Q: What is the target, and what does the binder look like at the outset?
Target, phosphoglycerate mutase (2,3-diphosphoglycerate-dependent) from Eubacteriales: MRILILRHGETEWNTCARLQGQTDIPLNENGVRLAGITGEKMRDVPIDICYTSPLERAKETARLILGDRHVPIIEDVRLKEISFGSWEGICCRRGQNELPKDFLENFYINPFSPRMVMPEDGESFRELSERTQDFVRDLTADPSLQDKHVLLSCHGCSSRALLGYMSGTPLEKDFWRGTVPPNCSVSVVDYRDGSFTVIEEDRIYYDKKEWKNHYER
Starting binder, a 71-residue minibinder: FEIDVELLTEEEIDNLDNRELIAYYRRVLRALLEARAALEEEGASEEELAEVEAALDEVYDILGEYMFGQI

A: The target is an enzyme of sugar metabolism that moves a phosphate group between two positions on phosphoglycerate. Every structure here, and every verdict on whether a change helps, hurts or does nothing, comes from computation, not from a laboratory.

Q: What does the site offer?

A: It mixes greasy and charged surface. Target F103, F107, Y108 and I109 lie on a helix that also carries K101 and E105. Loops around it supply L19, C92, W176, V180, W211 and Y215, along with basic R93, R94 and K208 and acidic D174. The binder answers with helices 2 and 3. On helix 2, R26 pairs with target D174 and R36 with E105; on helix 3, D57 and E58 pair with K101 and R94, while F68 sits among L19, C92, F103, F107 and Y108.

Q: Round one makes a single change on helix 2, A23S. How does it fare?

A: It is predicted to be tolerated, and the incumbent stays. A23 only grazes target G178 and T179, and S23 does the same. The two side chains are close in size, which probably explains the small effect.

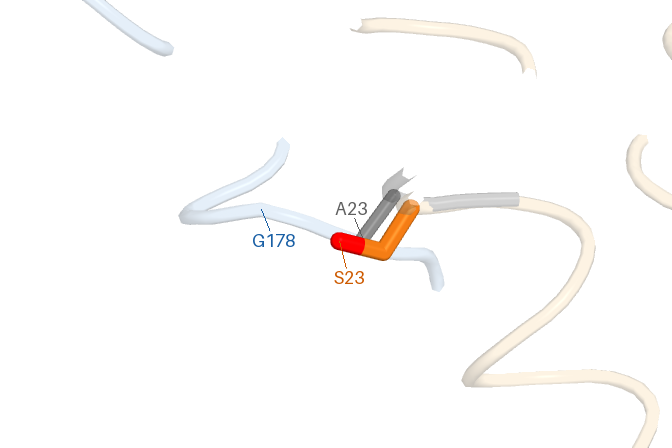
A23S on the binder, old side chain gray and new one orange, beside target G178 in blue. In every panel, a dashed line is a polar contact in that particular model; the text goes by what most predictions agree on, which may be fewer bonds.

Q: Next come four changes on helix 3, E58P + L63F + M67I + F68Y. What happens?

A: The set is less likely to bind, by the model, and is dropped. P58 loses the salt bridge E58 made with target R94, as an uncharged side chain must. I67 no longer reaches F107, W176 or V180, and Y68 gives up L19 and L99 while its side chain bonds to the backbone of L104. F63 still packs on Y108. The four were tried together, so the blame can't be divided.

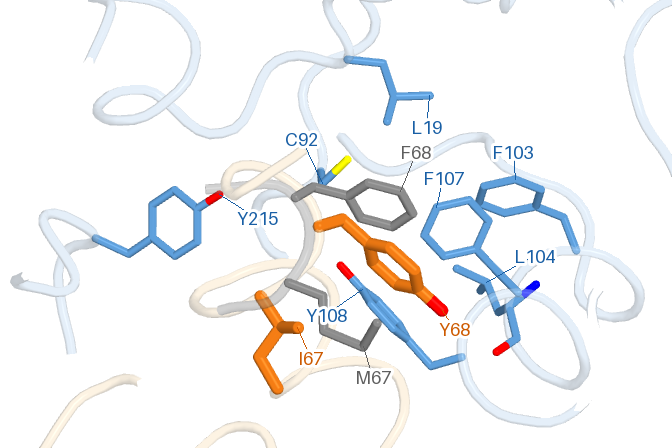
F68Y and M67I on the binder, near target L19, C92, F103, L104, F107, Y108 and Y215.

Q: L16A, in the loop before helix 2?

A: Predicted affinity holds level, so the incumbent remains. L16 has only a glancing contact with target K212, and A16 keeps it. With so little resting on this side chain, shortening it probably costs little.

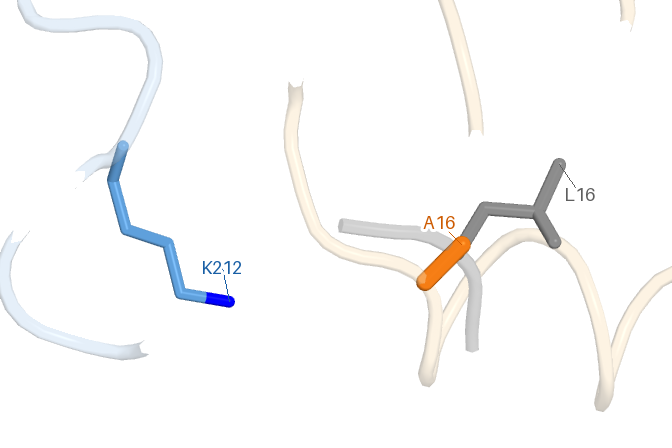
L16A on the binder, beside target K212.

Q: Now the binder's last residue, I71E. What does the model say?

A: It is predicted to bind about as well as before, and it isn't carried forward. I71 packs on target W176 and V180. E71 leaves both, packs on F84 and makes backbone hydrogen bonds to R7, N14 and Q20, but its negative charge lies close to E81. Those gains and losses may roughly cancel.

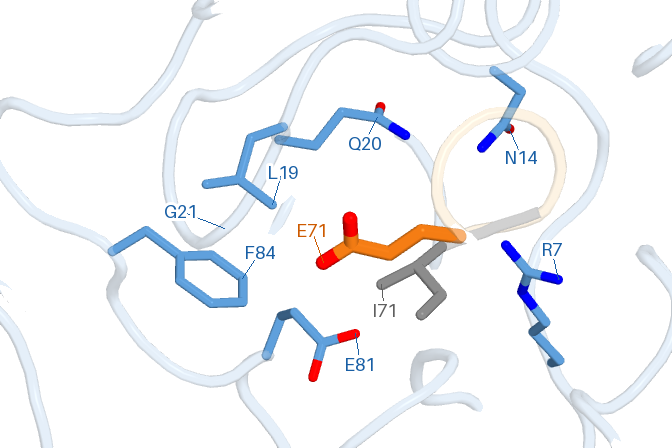
I71E on the binder, near target R7, N14, L19, Q20, G21, E81 and F84.

Q: Another group, spanning helices 2 and 3: R26N + L63V + E65Y + F68L?

A: Predicted affinity falls, and the incumbent stands. R26 had a salt bridge with target D174 and packed on W176; N26, with no charge, keeps neither. V63 hardly meets Y108, and L68 loses Y108 altogether. Y65, by contrast, gains A17, H214 and Y215. The losses probably outweigh that gain, but no single change can be blamed.

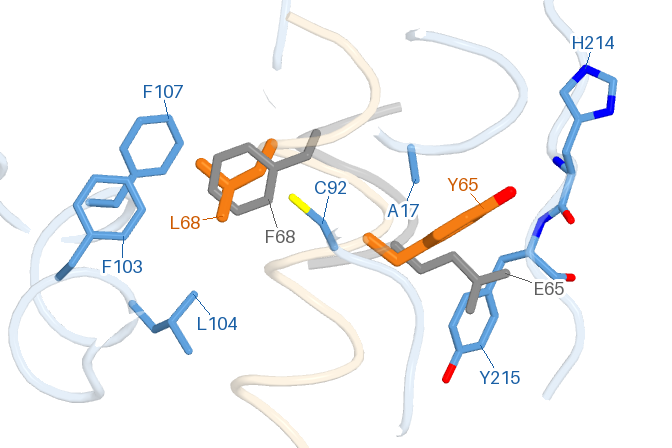
F68L and E65Y on the binder, near target A17, C92, F103, L104, F107, H214 and Y215.

Q: What does G69I do, near the end of helix 3?

A: It makes no real difference in the prediction, and the incumbent is kept. G69 touches the target through a backbone hydrogen bond to N14. I69 retains that bond and adds packing on A17, yet the extra greasy contact brings no predicted benefit. The contacts don't show why.

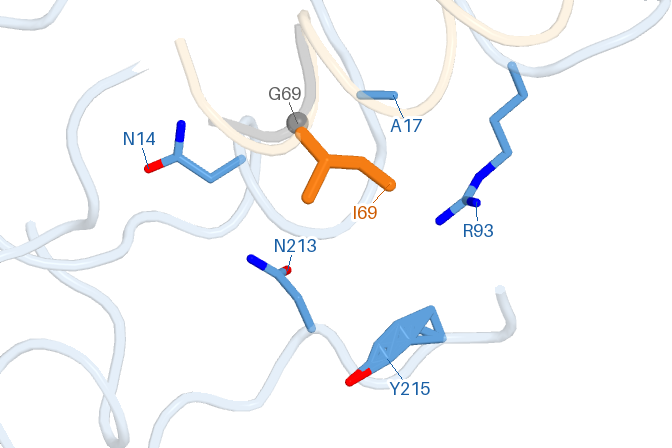
G69I on the binder, near target N14, A17, R93, N213 and Y215.

Q: Position 71 again, this time as I71P?

A: Also predicted to be tolerated, and also left behind. P71 swaps target W176 and V180 for N183 and W211, and its backbone bonds to W211 instead of R7. Like the glutamate tried there, it changes partners without changing the verdict, so this end of the chain seems permissive.

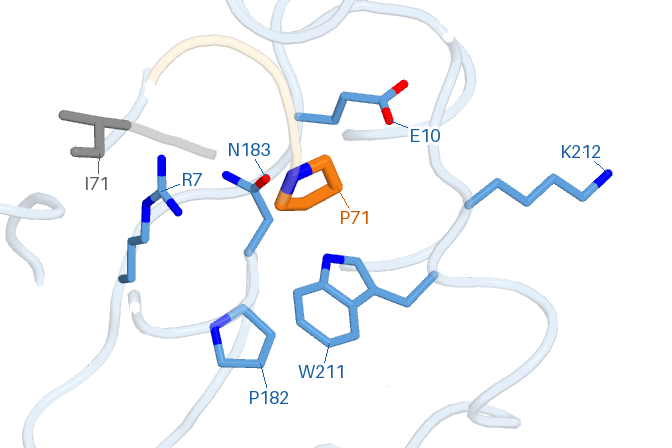
I71P, with the old binder laid onto the new pose, near target R7, E10, P182, N183, W211 and K212.

Q: Y66V, on helix 3?

A: By the model it is as likely to bind as the incumbent, which stays. Y66 packs on target Y215, and so does V66. The smaller side chain is still nonpolar, which may be enough here.

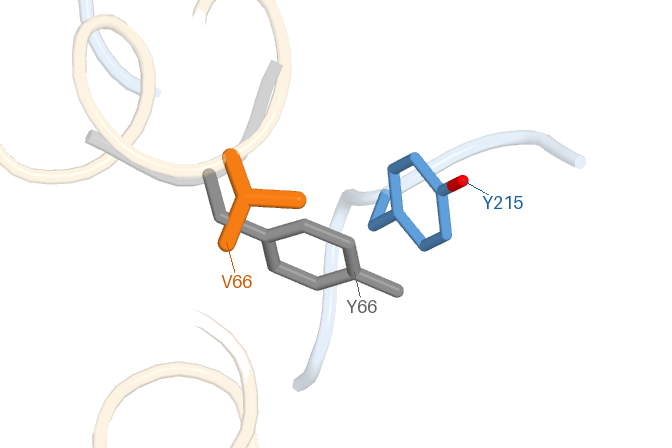
Y66V on the binder, against target Y215.

Q: And R30L, on helix 2?

A: No shift in predicted affinity, so it isn't adopted. R30 uses its length to pack on target I109 and has no charged partner. L30 packs on the same residue, so losing the positive charge probably gives up little.

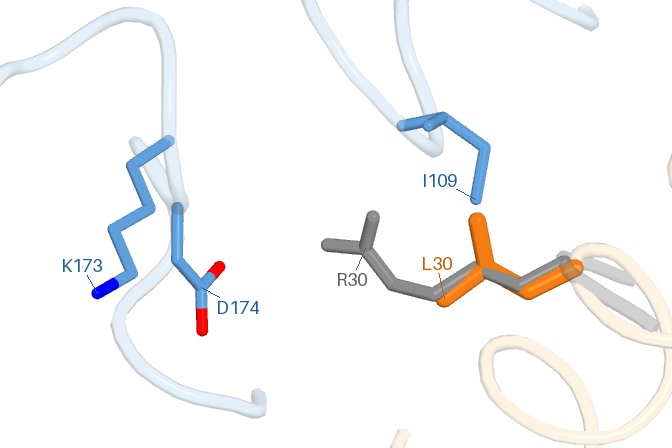
R30L on the binder, near target I109, K173 and D174.

Q: One turn of helix further along is L33V. What is its verdict?

A: It is predicted to be advantageous, and V33 joins the incumbent. L33 packs on target E105; V33 does too, and also reaches I109. That added nonpolar contact may be the reason, though it is a small difference to rest on.

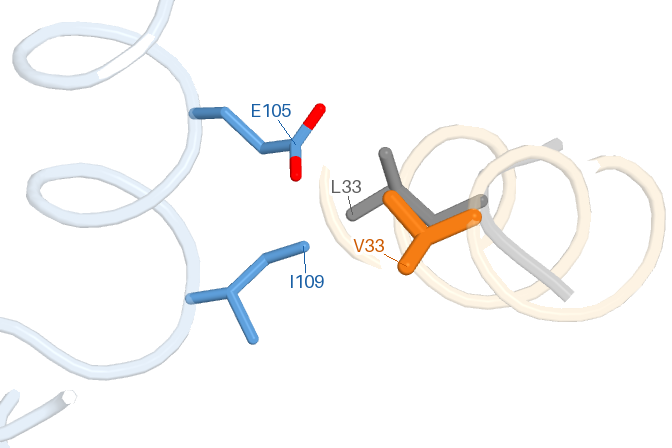
L33V on the binder, near target E105 and I109.

Q: With V33 in place, R19P is tried near the start of helix 2. Result?

A: Tolerated, by the prediction, but not carried forward. R19 has a salt bridge with target D202 and also sits near the like charge of R160. P19 drops both and keeps its packing and backbone hydrogen bond at T179. Losing a good charge pair and a poor one together may explain the even result.

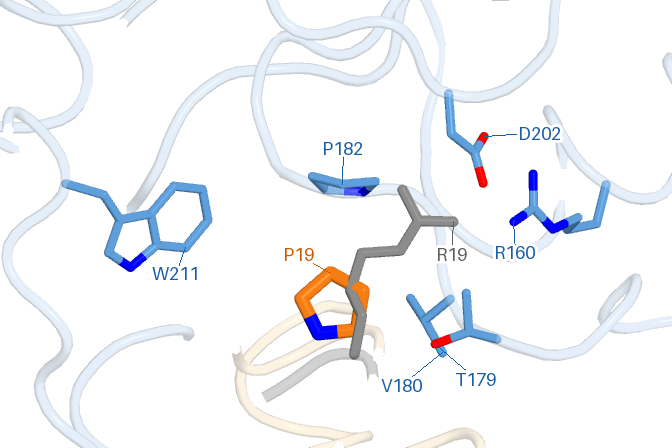
R19P on the binder, near target R160, T179, V180, P182, D202 and W211.

Q: Its neighbor is changed next, N18P. How does that do?

A: It is predicted to bind more tightly, and P18 joins V33 in the incumbent. N18 packs on target W211, and P18 does the same with a less polar side chain, which probably suits that aromatic ring better. Elsewhere, E65 now forms a salt bridge with R93, while the backbone bonds from G69 to N14 and from Q70 to R7 disappear.

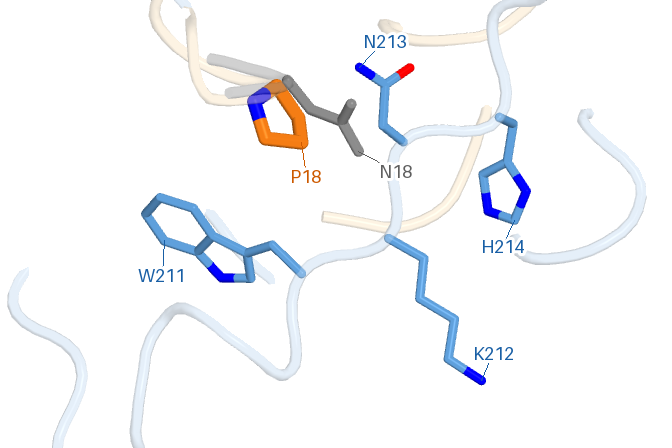
N18P on the binder, near target W211, K212, N213 and H214.

Q: G64D, in the middle of the helix 3 contact surface?

A: This one is predicted to be severely damaging, and the incumbent stays. G64 has no side chain and bonds through its backbone to target Y108. D64 keeps that bond and adds side-chain hydrogen bonds to Y108 and R94, yet the whole binder shifts and E58 loses R94. A larger, charged side chain probably doesn't fit where glycine did; the new bonds don't make up for it.

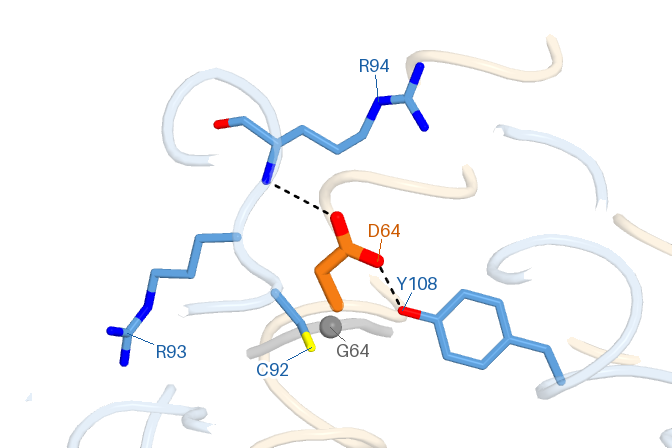
G64D on the binder, near target C92, R93, R94 and Y108.

Q: F68V, tested alone?

A: It is predicted to bind more weakly, and is dropped. F68 packs on target A17, L19, C92, F107 and Y108. V68 loses A17 and L19, the binder shifts, and the salt bridge from D17 to K208 goes. Valine is smaller and not aromatic, so it probably fills this greasy pocket poorly.

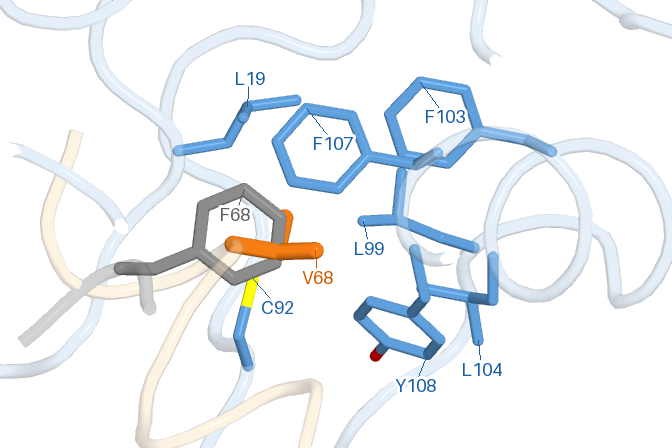
F68V on the binder, near target L19, C92, L99, F103, L104, F107 and Y108.

Q: A group of four follows: R19P + A23V + E65H + Q70N?

A: Together they make binding more likely, by the model, and all four enter the incumbent. H65 stands out: E65 met target R93 and H214, while H65 also reaches N213 and Y215. V23 packs on G178, which A23 only grazed. P19 gives up the D202 salt bridge, and N70 has little contact left. The aromatic histidine may help, but the gain belongs to the set. R19P alone made no difference earlier.

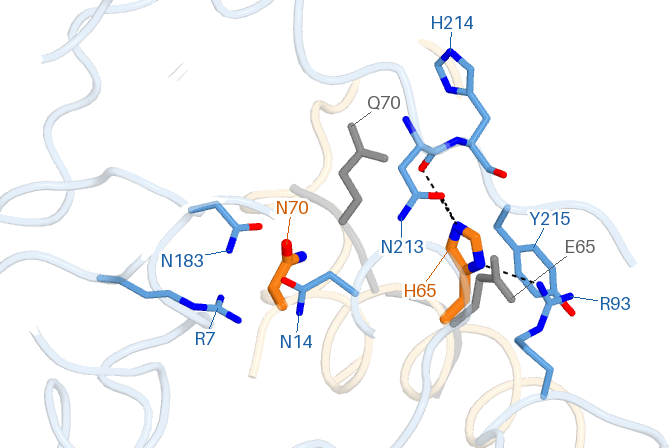
E65H and Q70N on the binder, near target R7, N14, R93, N183, N213, H214 and Y215.

Q: D17T, in the loop before helix 2?

A: Predicted affinity is unchanged, and D17 is kept. D17 has a salt bridge with target K208 and packs on W211. T17 has no charge, so only the packing survives. That salt bridge seems to contribute little on balance.

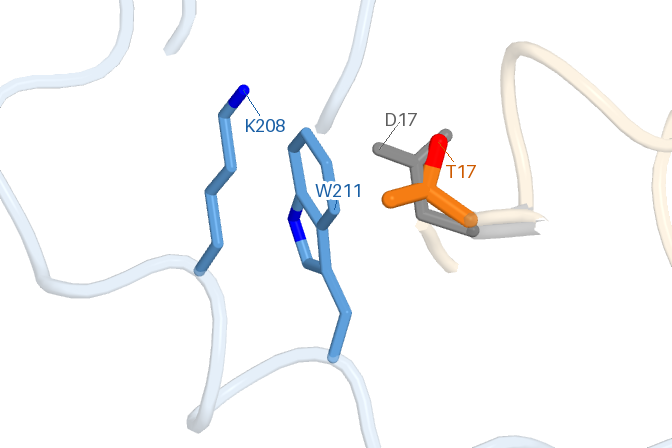
D17T on the binder, near target K208 and W211.

Q: And I22V, on helix 2?

A: The model sees no meaningful change, so I22 stays. Both side chains pack on target T179, and they are similar in size and greasiness. D61 and H65 lose contacts with R93 in this model, evidently without affecting the verdict.

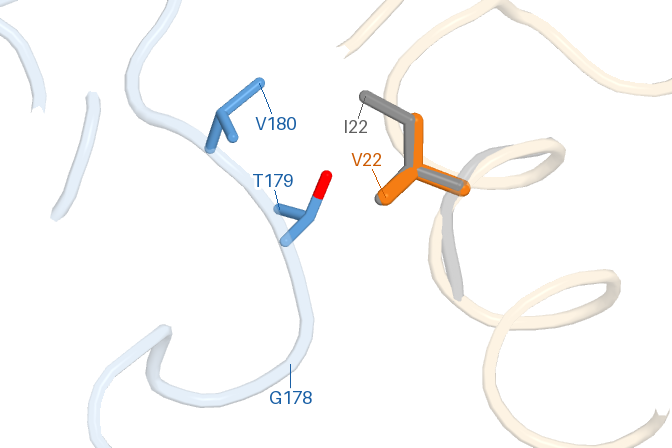
I22V on the binder, near target G178, T179 and V180.

Q: Which design stands at the end?
Final binder: FEIDVELLTEEEIDNLDPPELIVYYRRVLRALVEARAALEEEGASEEELAEVEAALDEVYDILGHYMFGNI

A: It is the incumbent from the group of four, carrying N18P, R19P, A23V, L33V, E65H and Q70N. It is predicted to bind far better than the start, and the model is confident of its interface. Whether it binds in reality is unknown.

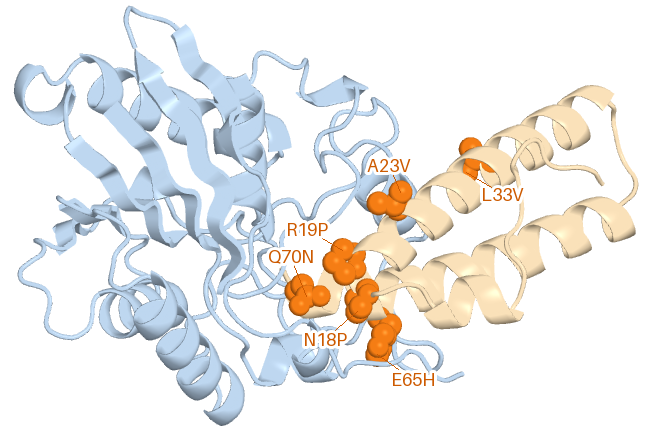
The whole final complex, target pale blue and binder pale orange, with the side chains that differ from the start as orange spheres.

Q: So what does this target want from a binder?

A: The predictions favor a large aromatic side chain at 68, set among target L19, C92, F103, F107 and Y108. Valine alone is worse there, and leucine and tyrosine appear only in groups that lose. They favor glycine at 64, against Y108; aspartate there is the costliest change of all. On helix 2, they favor valine at 33, near E105 and I109, and proline at 18, against W211.

Other lessons are less certain. Keeping R26 for target D174, E58 for R94, and L63 and M67 for the greasy surface around Y108 looks prudent, but changes there were tested only in losing groups. Histidine at 65, facing R93, N213, H214 and Y215, and valine at 23 come from a winning group, so their separate worth is unknown.

Positions 16, 17, 22, 30, 66, 69 and 71 accept the substitutions tried, as does 19 with proline. What to avoid is bulk or charge at 64, a smaller side chain at 68 and, more tentatively, the loss of the charges at 26 and 58. A new contact is no guarantee either: D64 gains hydrogen bonds and still fares badly.